The site on the target, a DUF541 domain-containing protein from Alphaproteobacteria, posed a mixed chemical problem. An exposed β-strand offered backbone hydrogen bonds, while the helix beside it presented charged and nonpolar side chains close together, and a binder had to accommodate both. All structures and binding effects described here were computed, not measured.

Target sequence: MFLRALSAAAVLAALASPAFAGGPAIWVNTSYSVQVPVNGETDTQITDQEKSLKRSMYERAARECDDLKATIALTCQITSINVSTQITRNPGTPSQVYVSANVQMQVTVK

Starting sequence of the 70-residue minibinder: MSAEEIIDEEVIESENFVRFTIRLRDANGNELELIIEIEAPKPFSDEDRDRLLSLIKRYVLEEIRKELAQ

Modelled complex:
Amino acid sequence: MFLRALSAAAVLAALASPAFAGGPAIWVNTSYSVQVPVNGETDTQITDQEKSLKRSMYERAARECDDLKATIALTCQITSINVSTQITRNPGTPSQVYVSANVQMQVTVK
Amino acid sequence: MSAEEIIDEEVIESENFVRFTIRLRDANGNELELIIEIEAPKPFSDEDRDRLLSLIKRYVLEEIRKELAQ
């Protein structure tokens, strides 16, 4: 007695999920950086500035998909966010805070 | 005041990749850099690449305007 395979070939209309298989998925990587002078003299003031700059960068990163959907993207998903800060100290010049955010996204194009 | 100065601008493109880089200095002398990269698993058609580049430039200009308006 042979095996009977009932295929769920029913099918077609059940598959009528609109193909939002629109354009192919692409990778989008954005990098934003800024260098600003240190706004304080104490370690606490400098640390507070770093925290504020990092928070601002994370807030910007959280909006990237919305900004891309307003311009180039049909769908957008953040896959990674990396935020870092560095302080450059030189004698005789104001110290600088360098802050950067890198955001990787997977996007389908409009 | 919006006397911002573009320091550098670069477009790199190939069959499946586009990168746009802009560096500028705001009125306070702070340096900013914005990079956007797009990589596709298959080569872009010429038409799709041109459309993406136009959209990238618009995205970058919008982001610059937002940052400089602060």
């Amino acid at each position: 007695m042979f095996l009977r395979a009932l295929s769920a070939a029913a099918v077609l209309a059940a598959l009528a999920s609109p193909a939002f298989a629109g354009g192919p998925a692409i990778w989008v990587n954005t990098s934003y950086s800024v260098q600003v002078p240190v706004n304080g003299e104490t370690d606490t003031q400098i640390t507070d500035q770093e925290k504020s700059l990092k928070r601002s960068m994370y807030e910007r990163a959280a909006r990237e998909c919305d900004d891309l959907k307003a311009t180039i993207a049909l769908t957008c998903q953040i896959t990674s966010i990396n935020v870092s800060t560095q302080i450059t100290r030189n004698p005789g010049t104001p110290s600088q805070v360098y802050v950067s955010a890198n955001v990787q996204m997977q996007v389908t194009v409009k | 005041m919006s006397a911002e100065e573009i320091i550098d601008e670069e477009v790199i493109e190939s069959e499946n990749f586009v990168r746009f880089t802009i560096r500028l200095r705001d009125a306070n002398g702070n340096e900013l850099e914005l990079i956007i990269e797009i990589e596709a698993p298959k080569p872009f058609s010429d038409e799709d690449r041109d459309r993406l580049l136009s959209l990238i430039k618009r995205y970058v200009l919008e982001e610059i305007r937002k940052e400089l308006a602060q």

In the starting model, the binder's third strand (residues 30–39) paired with the target strand, and its helix carrying L55 and Y59 lay against the target helix. Each design was made from, and compared with, the best sequence up to that point, called the parent.

## Design 1

L34A/I38E altered two strand residues: L34 had rested on target Y32, and I38 on target I26 and V28. Given these changes, the binder was predicted to bind far worse, and the parent was kept. No reliable pose emerged. Removing nonpolar surface and placing a carboxylate against a hydrophobic patch could both have contributed.

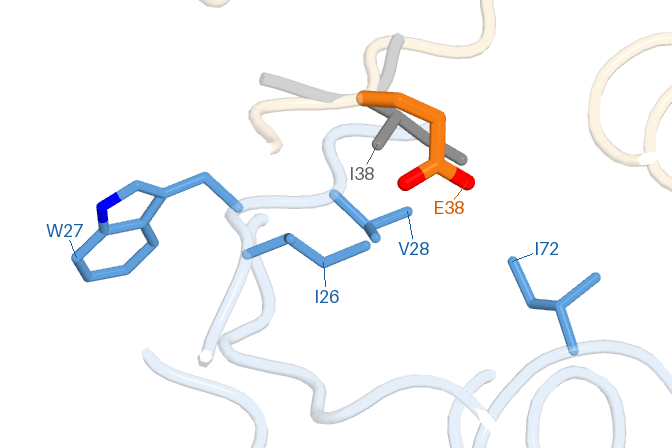
I38E, laid onto the parent's pose, near target I26, W27, V28 and I72, with the old side chain gray, the new one orange and target residues blue. The close-ups each come from a single predicted structure, whose polar contacts are dashed; the text counts only contacts that most of the models share.

## Design 2

L55I/Y59F changed the helix, where L55 had contacted target I72, and Y59 had hydrogen-bonded to target E64 while lying against D67, L68 and T71. Once these changes were made, the modelled interaction was undermined. The pose shifted. I55 still met target I72, and F59 kept target D67 and L68 but lost E64 and T71. The missing hydroxyl or the β-branching at position 55 may have disturbed the helix's fit.

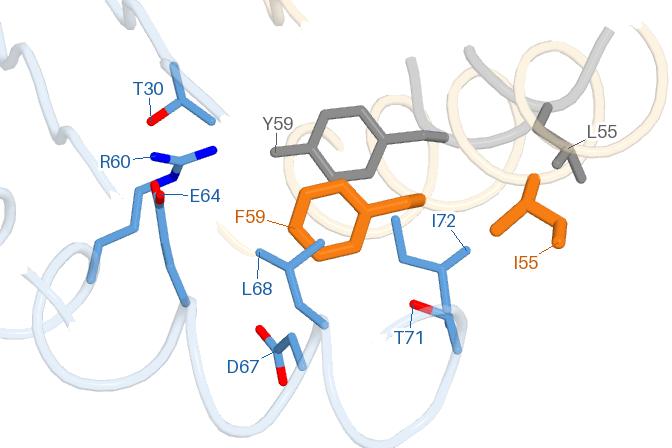
Y59F and L55I, with target residues including E64, D67, L68, T71 and I72.

## Design 3

In E33N/P41M, the original E33 had paired through its backbone with target S33, and loop residue P41 had grazed target A25. Predicted affinity was diminished versus the parent. Both new residues reproduced the old contacts, which therefore did not explain the decline.

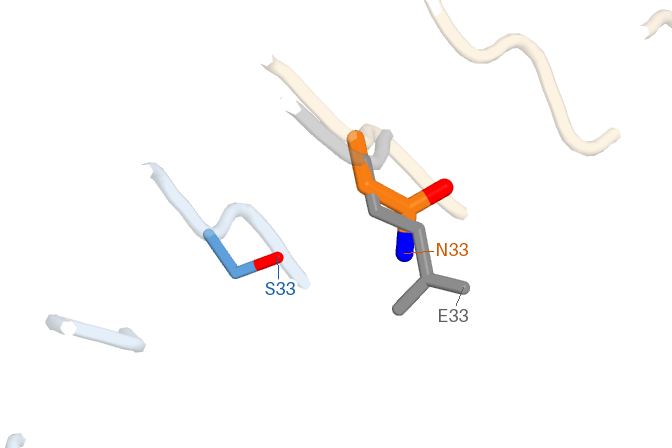
E33N beside target S33.

## Design 4

I35V/R51Q replaced I35, which had met target S31 through both backbone and side chain, and helix residue R51, which had only brushed target V109 and K110. Binding was expected to stay about level, and the parent was retained. V35 preserved the interactions with target S31, while Q51 made no lasting contact. Valine, also β-branched, apparently sufficed in the strand.

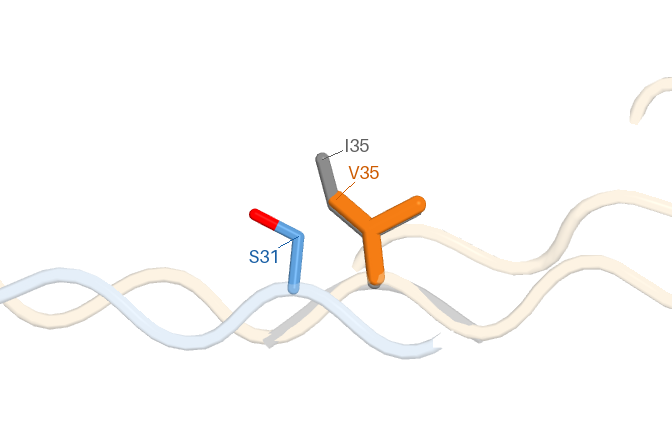
I35V beside target S31, with the parent laid onto the new pose.

## Design 5

L34S/Y59I replaced the leucine on target Y32 and the tyrosine spanning target E64, D67, L68 and T71. This variant was predicted to bind better, and it became the parent. S34 only grazed target S31 and Y32, I59 rested on target T71, and binder E37 gained side-chain packing against target N29. Both changed residues touched less than before, so the gain may have come from better seating of the strand; neither could be credited alone.

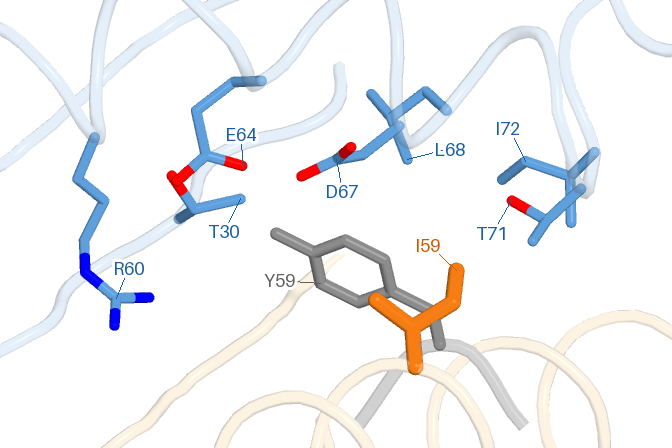
Y59I, with target residues including E64, D67, L68 and T71.

## Design 6

S34L/E39S restored leucine where serine had lightly touched target S31 and Y32, and shortened E39, the backbone partner of target W27. With this pair, the binder was predicted to bind much worse. S39 kept the pairing, but L34 only skimmed target S31. Packing was lost between binder N30 and target V36, binder E37 and target N29, and binder E67 and target Y32, suggesting a widespread loosening of the fit.

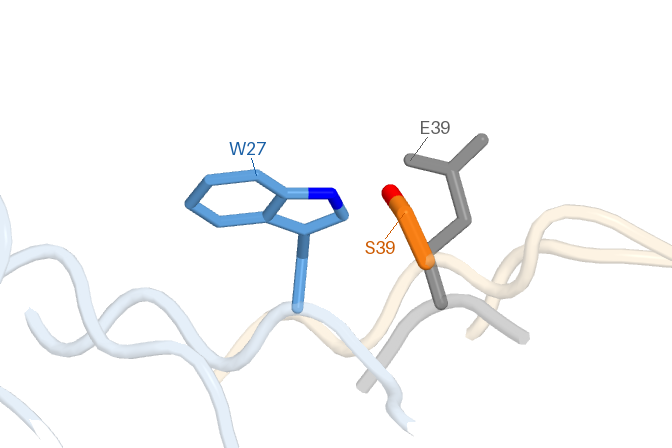
E39S beside target W27.

## Design 7

S34T/I59Y added a methyl group to the serine near target S31 and Y32, and returned tyrosine where isoleucine had met target T71. The modelled interaction was severely undermined. Y59 recovered its original contacts, T34 also grazed target R60, and binder I36 and E67 gained target V28 and R63, respectively. Binder E37, however, no longer packed against target N29. A branched residue at 34 may have unsettled the strand, although the added contacts gave little sign of so large a penalty.

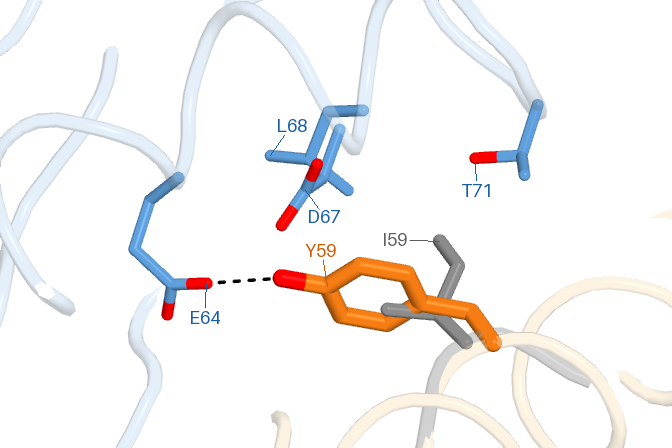
I59Y near target E64, D67, L68 and T71, with the parent laid onto the new pose.

## Design 8

E37M/I59M replaced E37, which had both packed against and hydrogen-bonded to target N29, and I59, which had rested on target T71. Computed affinity fell below the parent's. M37 kept the backbone pairing and packing but lost the additional hydrogen bond, a plausible cost of exchanging carboxylate for thioether. M59 contacted target L68 instead of T71, and binder E67 left target Y32.

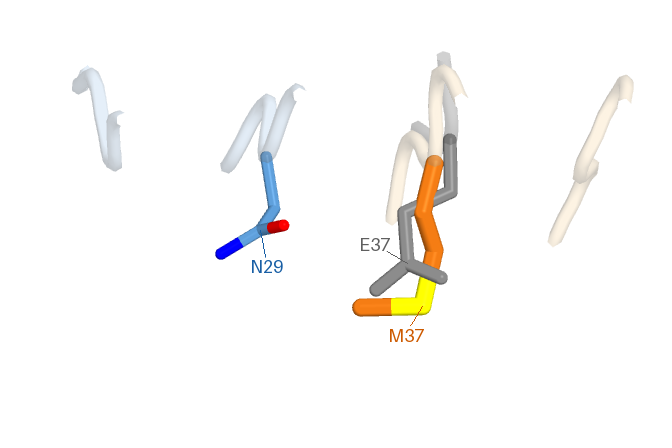
E37M beside target N29.

## Design 9

E39L/A40W changed the backbone partner of target W27 and the following loop alanine, which had brushed target I26. Binding was expected to decrease sharply. L39 remained paired, W40 lay against target I26 and V109, and binder I36 gained target V28, but binder E37 lost its packing on target N29. The bulky indole may have made its contacts at the expense of the neighboring strand's fit.

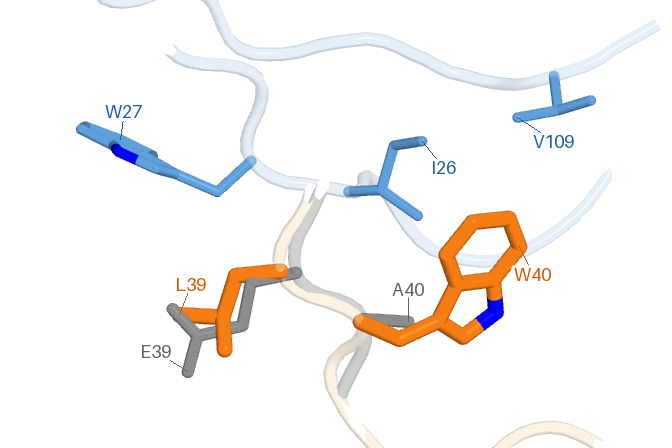
E39L and A40W, with target I26, W27 and V109.

## Design 10

N30Y/L32Y placed tyrosines at the other end of the strand, where N30 had contacted target V36 and L32 had contacted target Y32. The variant was predicted to bind less well. Binder Y30 met target P37 instead, and binder Y32 met target V34. The larger rings appeared to exchange partners without extending the interface.

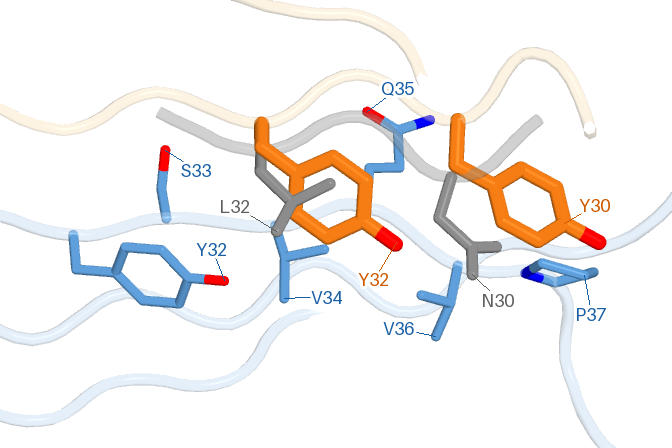
L32Y and N30Y along target residues Y32 to P37.

## Design 11

L52V/L55E altered two helix leucines: L52 had no persistent target contact in this parent, and L55 lay on target I72. Given these changes, the binder was predicted to bind worse. V52 also stayed clear of the target, while E55 still met target I72. A charge against that nonpolar side chain was probably unfavorable, though valine is also a poorer helix former than leucine.

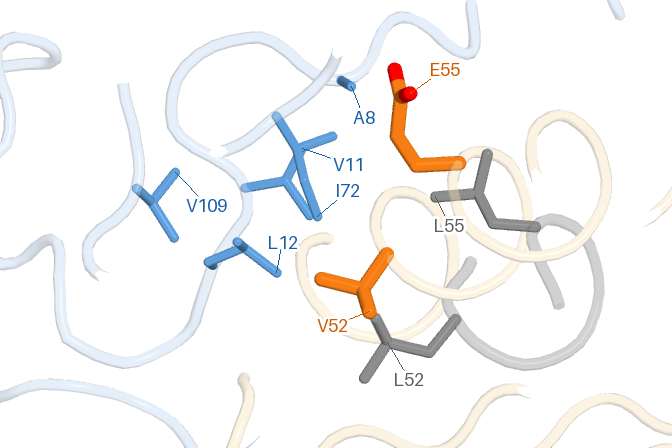
L55E and L52V, with target A8, V11, L12, I72 and V109.

## Design 12

N30Q/S34D/E39L changed strand residues that had, respectively, rested on target V36, grazed target S31 and Y32, and paired with target W27. The predicted interaction was weakened. Q30 and L39 kept their predecessors' contacts, and D34 packed against target Y32 and formed a salt bridge with target R60. That ion pair may not have repaid the cost of desolvating aspartate, which is also poorly suited to strands.

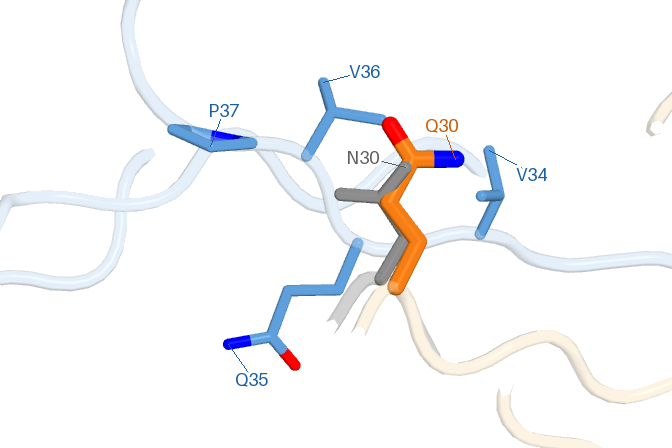
N30Q near target V34, Q35, V36 and P37.

## Design 13

E31R/L32H replaced E31, the backbone partner of target Q35, and the leucine on target Y32. Predicted affinity improved, and this design became the parent. R31 kept the pairing, while H32 hydrogen-bonded to target Y32 and packed against both it and target V34. The compact, polar imidazole seemed well matched to a tyrosine, although the charge reversal at 31 could also have helped.

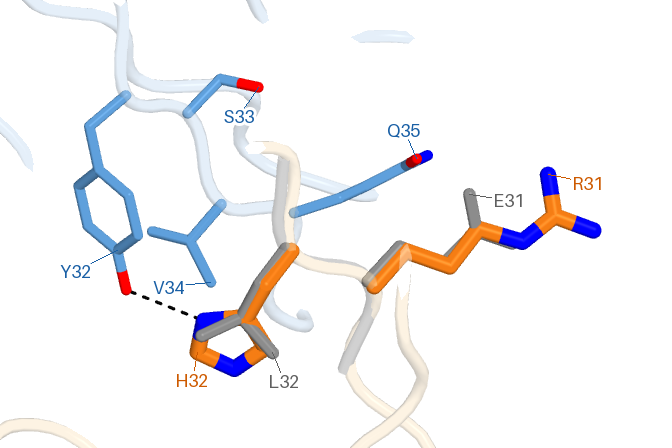
L32H and E31R along target Y32, S33, V34 and Q35.

## Design 14

I59Y/E62R/E63Q changed the helix. I59 had rested on target T71, E62 had made no stable contact, and E63 had formed a salt bridge with target R60 while sitting close to target E64 and D67. Binding was expected to increase, and all three changes were carried forward.

Y59 hydrogen-bonded to target E64 and lay across D67, L68, T71 and I72. R62 met target T71, and Q63 hydrogen-bonded to and packed against target D67. Binder K66 gained a salt bridge with target D67, while binder I36 and E67 gained packing on target V28 and R60, respectively. Relief of repulsion from the acidic target helix was a likely contributor. Tyrosine had also returned in design 7, with the opposite result, so its value could not be separated from the accompanying changes.

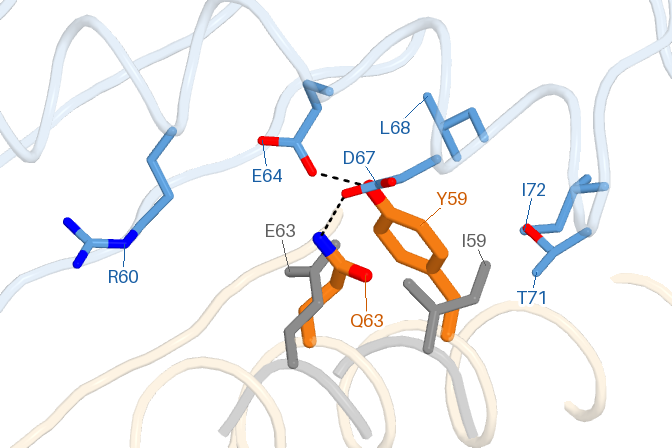
I59Y and E63Q, with target R60, E64, D67, L68, T71 and I72.

## Design 15

A40I/R58A enlarged the loop alanine that had grazed target I26 and truncated a helix arginine with no lasting target contact. The variant's computed binding was weaker than the parent's. I40 made no stable contact, though A58 reached target T71 and binder E39 and R62 gained contacts with target W27 and A70, respectively. Binder E37 lost a hydrogen bond to target N29, I38 left target I26, and E67 stopped packing on target R60. These losses apparently outweighed the gains.

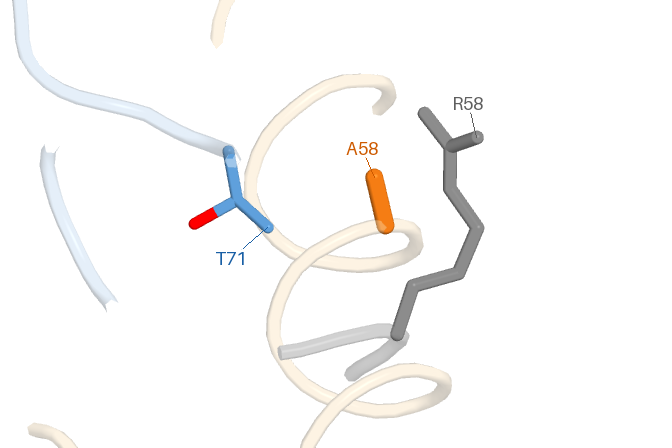
R58A beside target T71.

## Design 16

I38L/K66Q replaced the isoleucine on target I26 and the lysine that had formed a salt bridge with target D67. The binder was predicted to bind worse. L38 still met target I26 and binder S34 settled against target Y32, but Q66 had no consistent partner. Loss of the ion pair was the simplest explanation, although leucine might also have suited the strand less well.

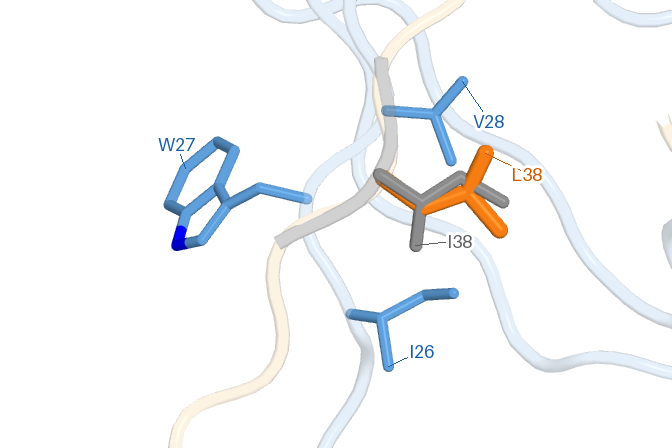
I38L near target I26, W27 and V28.

## Design 17

R31I/S34D/K66Q changed the backbone partner of target Q35, the serine near target S31 and Y32, and the lysine paired with target D67. The modelled interaction was again undermined. I31 stayed paired, and D34 met target Y32 and formed a salt bridge with target R60. Q66 only brushed target D67, and binder E67 lost its packing on target R60. As in designs 12 and 16, adding aspartate at 34 or removing lysine at 66 accompanied a decline, but neither was tested alone.

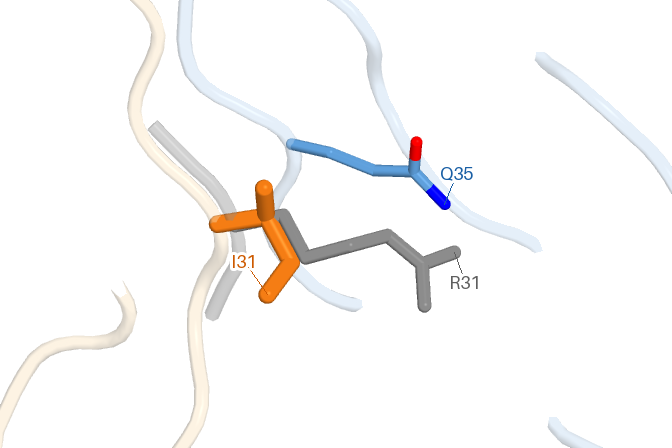
R31I beside target Q35.

## Final design and site preferences

Design 14 was the best overall, with a confidently modelled interface and far better predicted binding than the start. It carried E31R/L32H/L34S/E62R/E63Q, with position 59 back at tyrosine.

Final sequence: MSAEEIIDEEVIESENFVRFTIRLRDANGNRHESIIEIEAPKPFSDEDRDRLLSLIKRYVLRQIRKELAQ

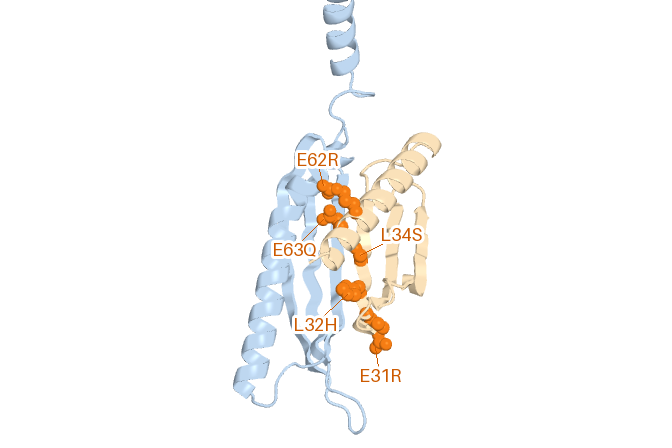
The final complex, with the target pale blue, the binder pale orange and side chains that differ from the start as orange spheres.

The predictions favored a binder strand paired through positions 31, 33, 35, 37 and 39 with target Q35, S33, S31, N29 and W27. Preserving that pairing was not sufficient, since many designs predicted to be weaker kept it. The preferred strand had histidine at 32 against target Y32 and V34, a small serine at 34, nonpolar residues at 36 and 38 against target T30, V28 and I26, and a hydrogen-bonding glutamate at 37 for target N29.

On the binder helix, the predictions favored leucine at 55 against target I72, and tyrosine at 59 together with arginine at 62 and neutral glutamine at 63. Lysine at 66 and glutamate at 67 complemented target D67 and R60, respectively.

Although changes were always tested in combination, the predictions argued against acids at 38, 55 or 63, replacement of serine at 34, bulky residues at 40, paired tyrosines at 30 and 32, and loss of the positive charge at 66.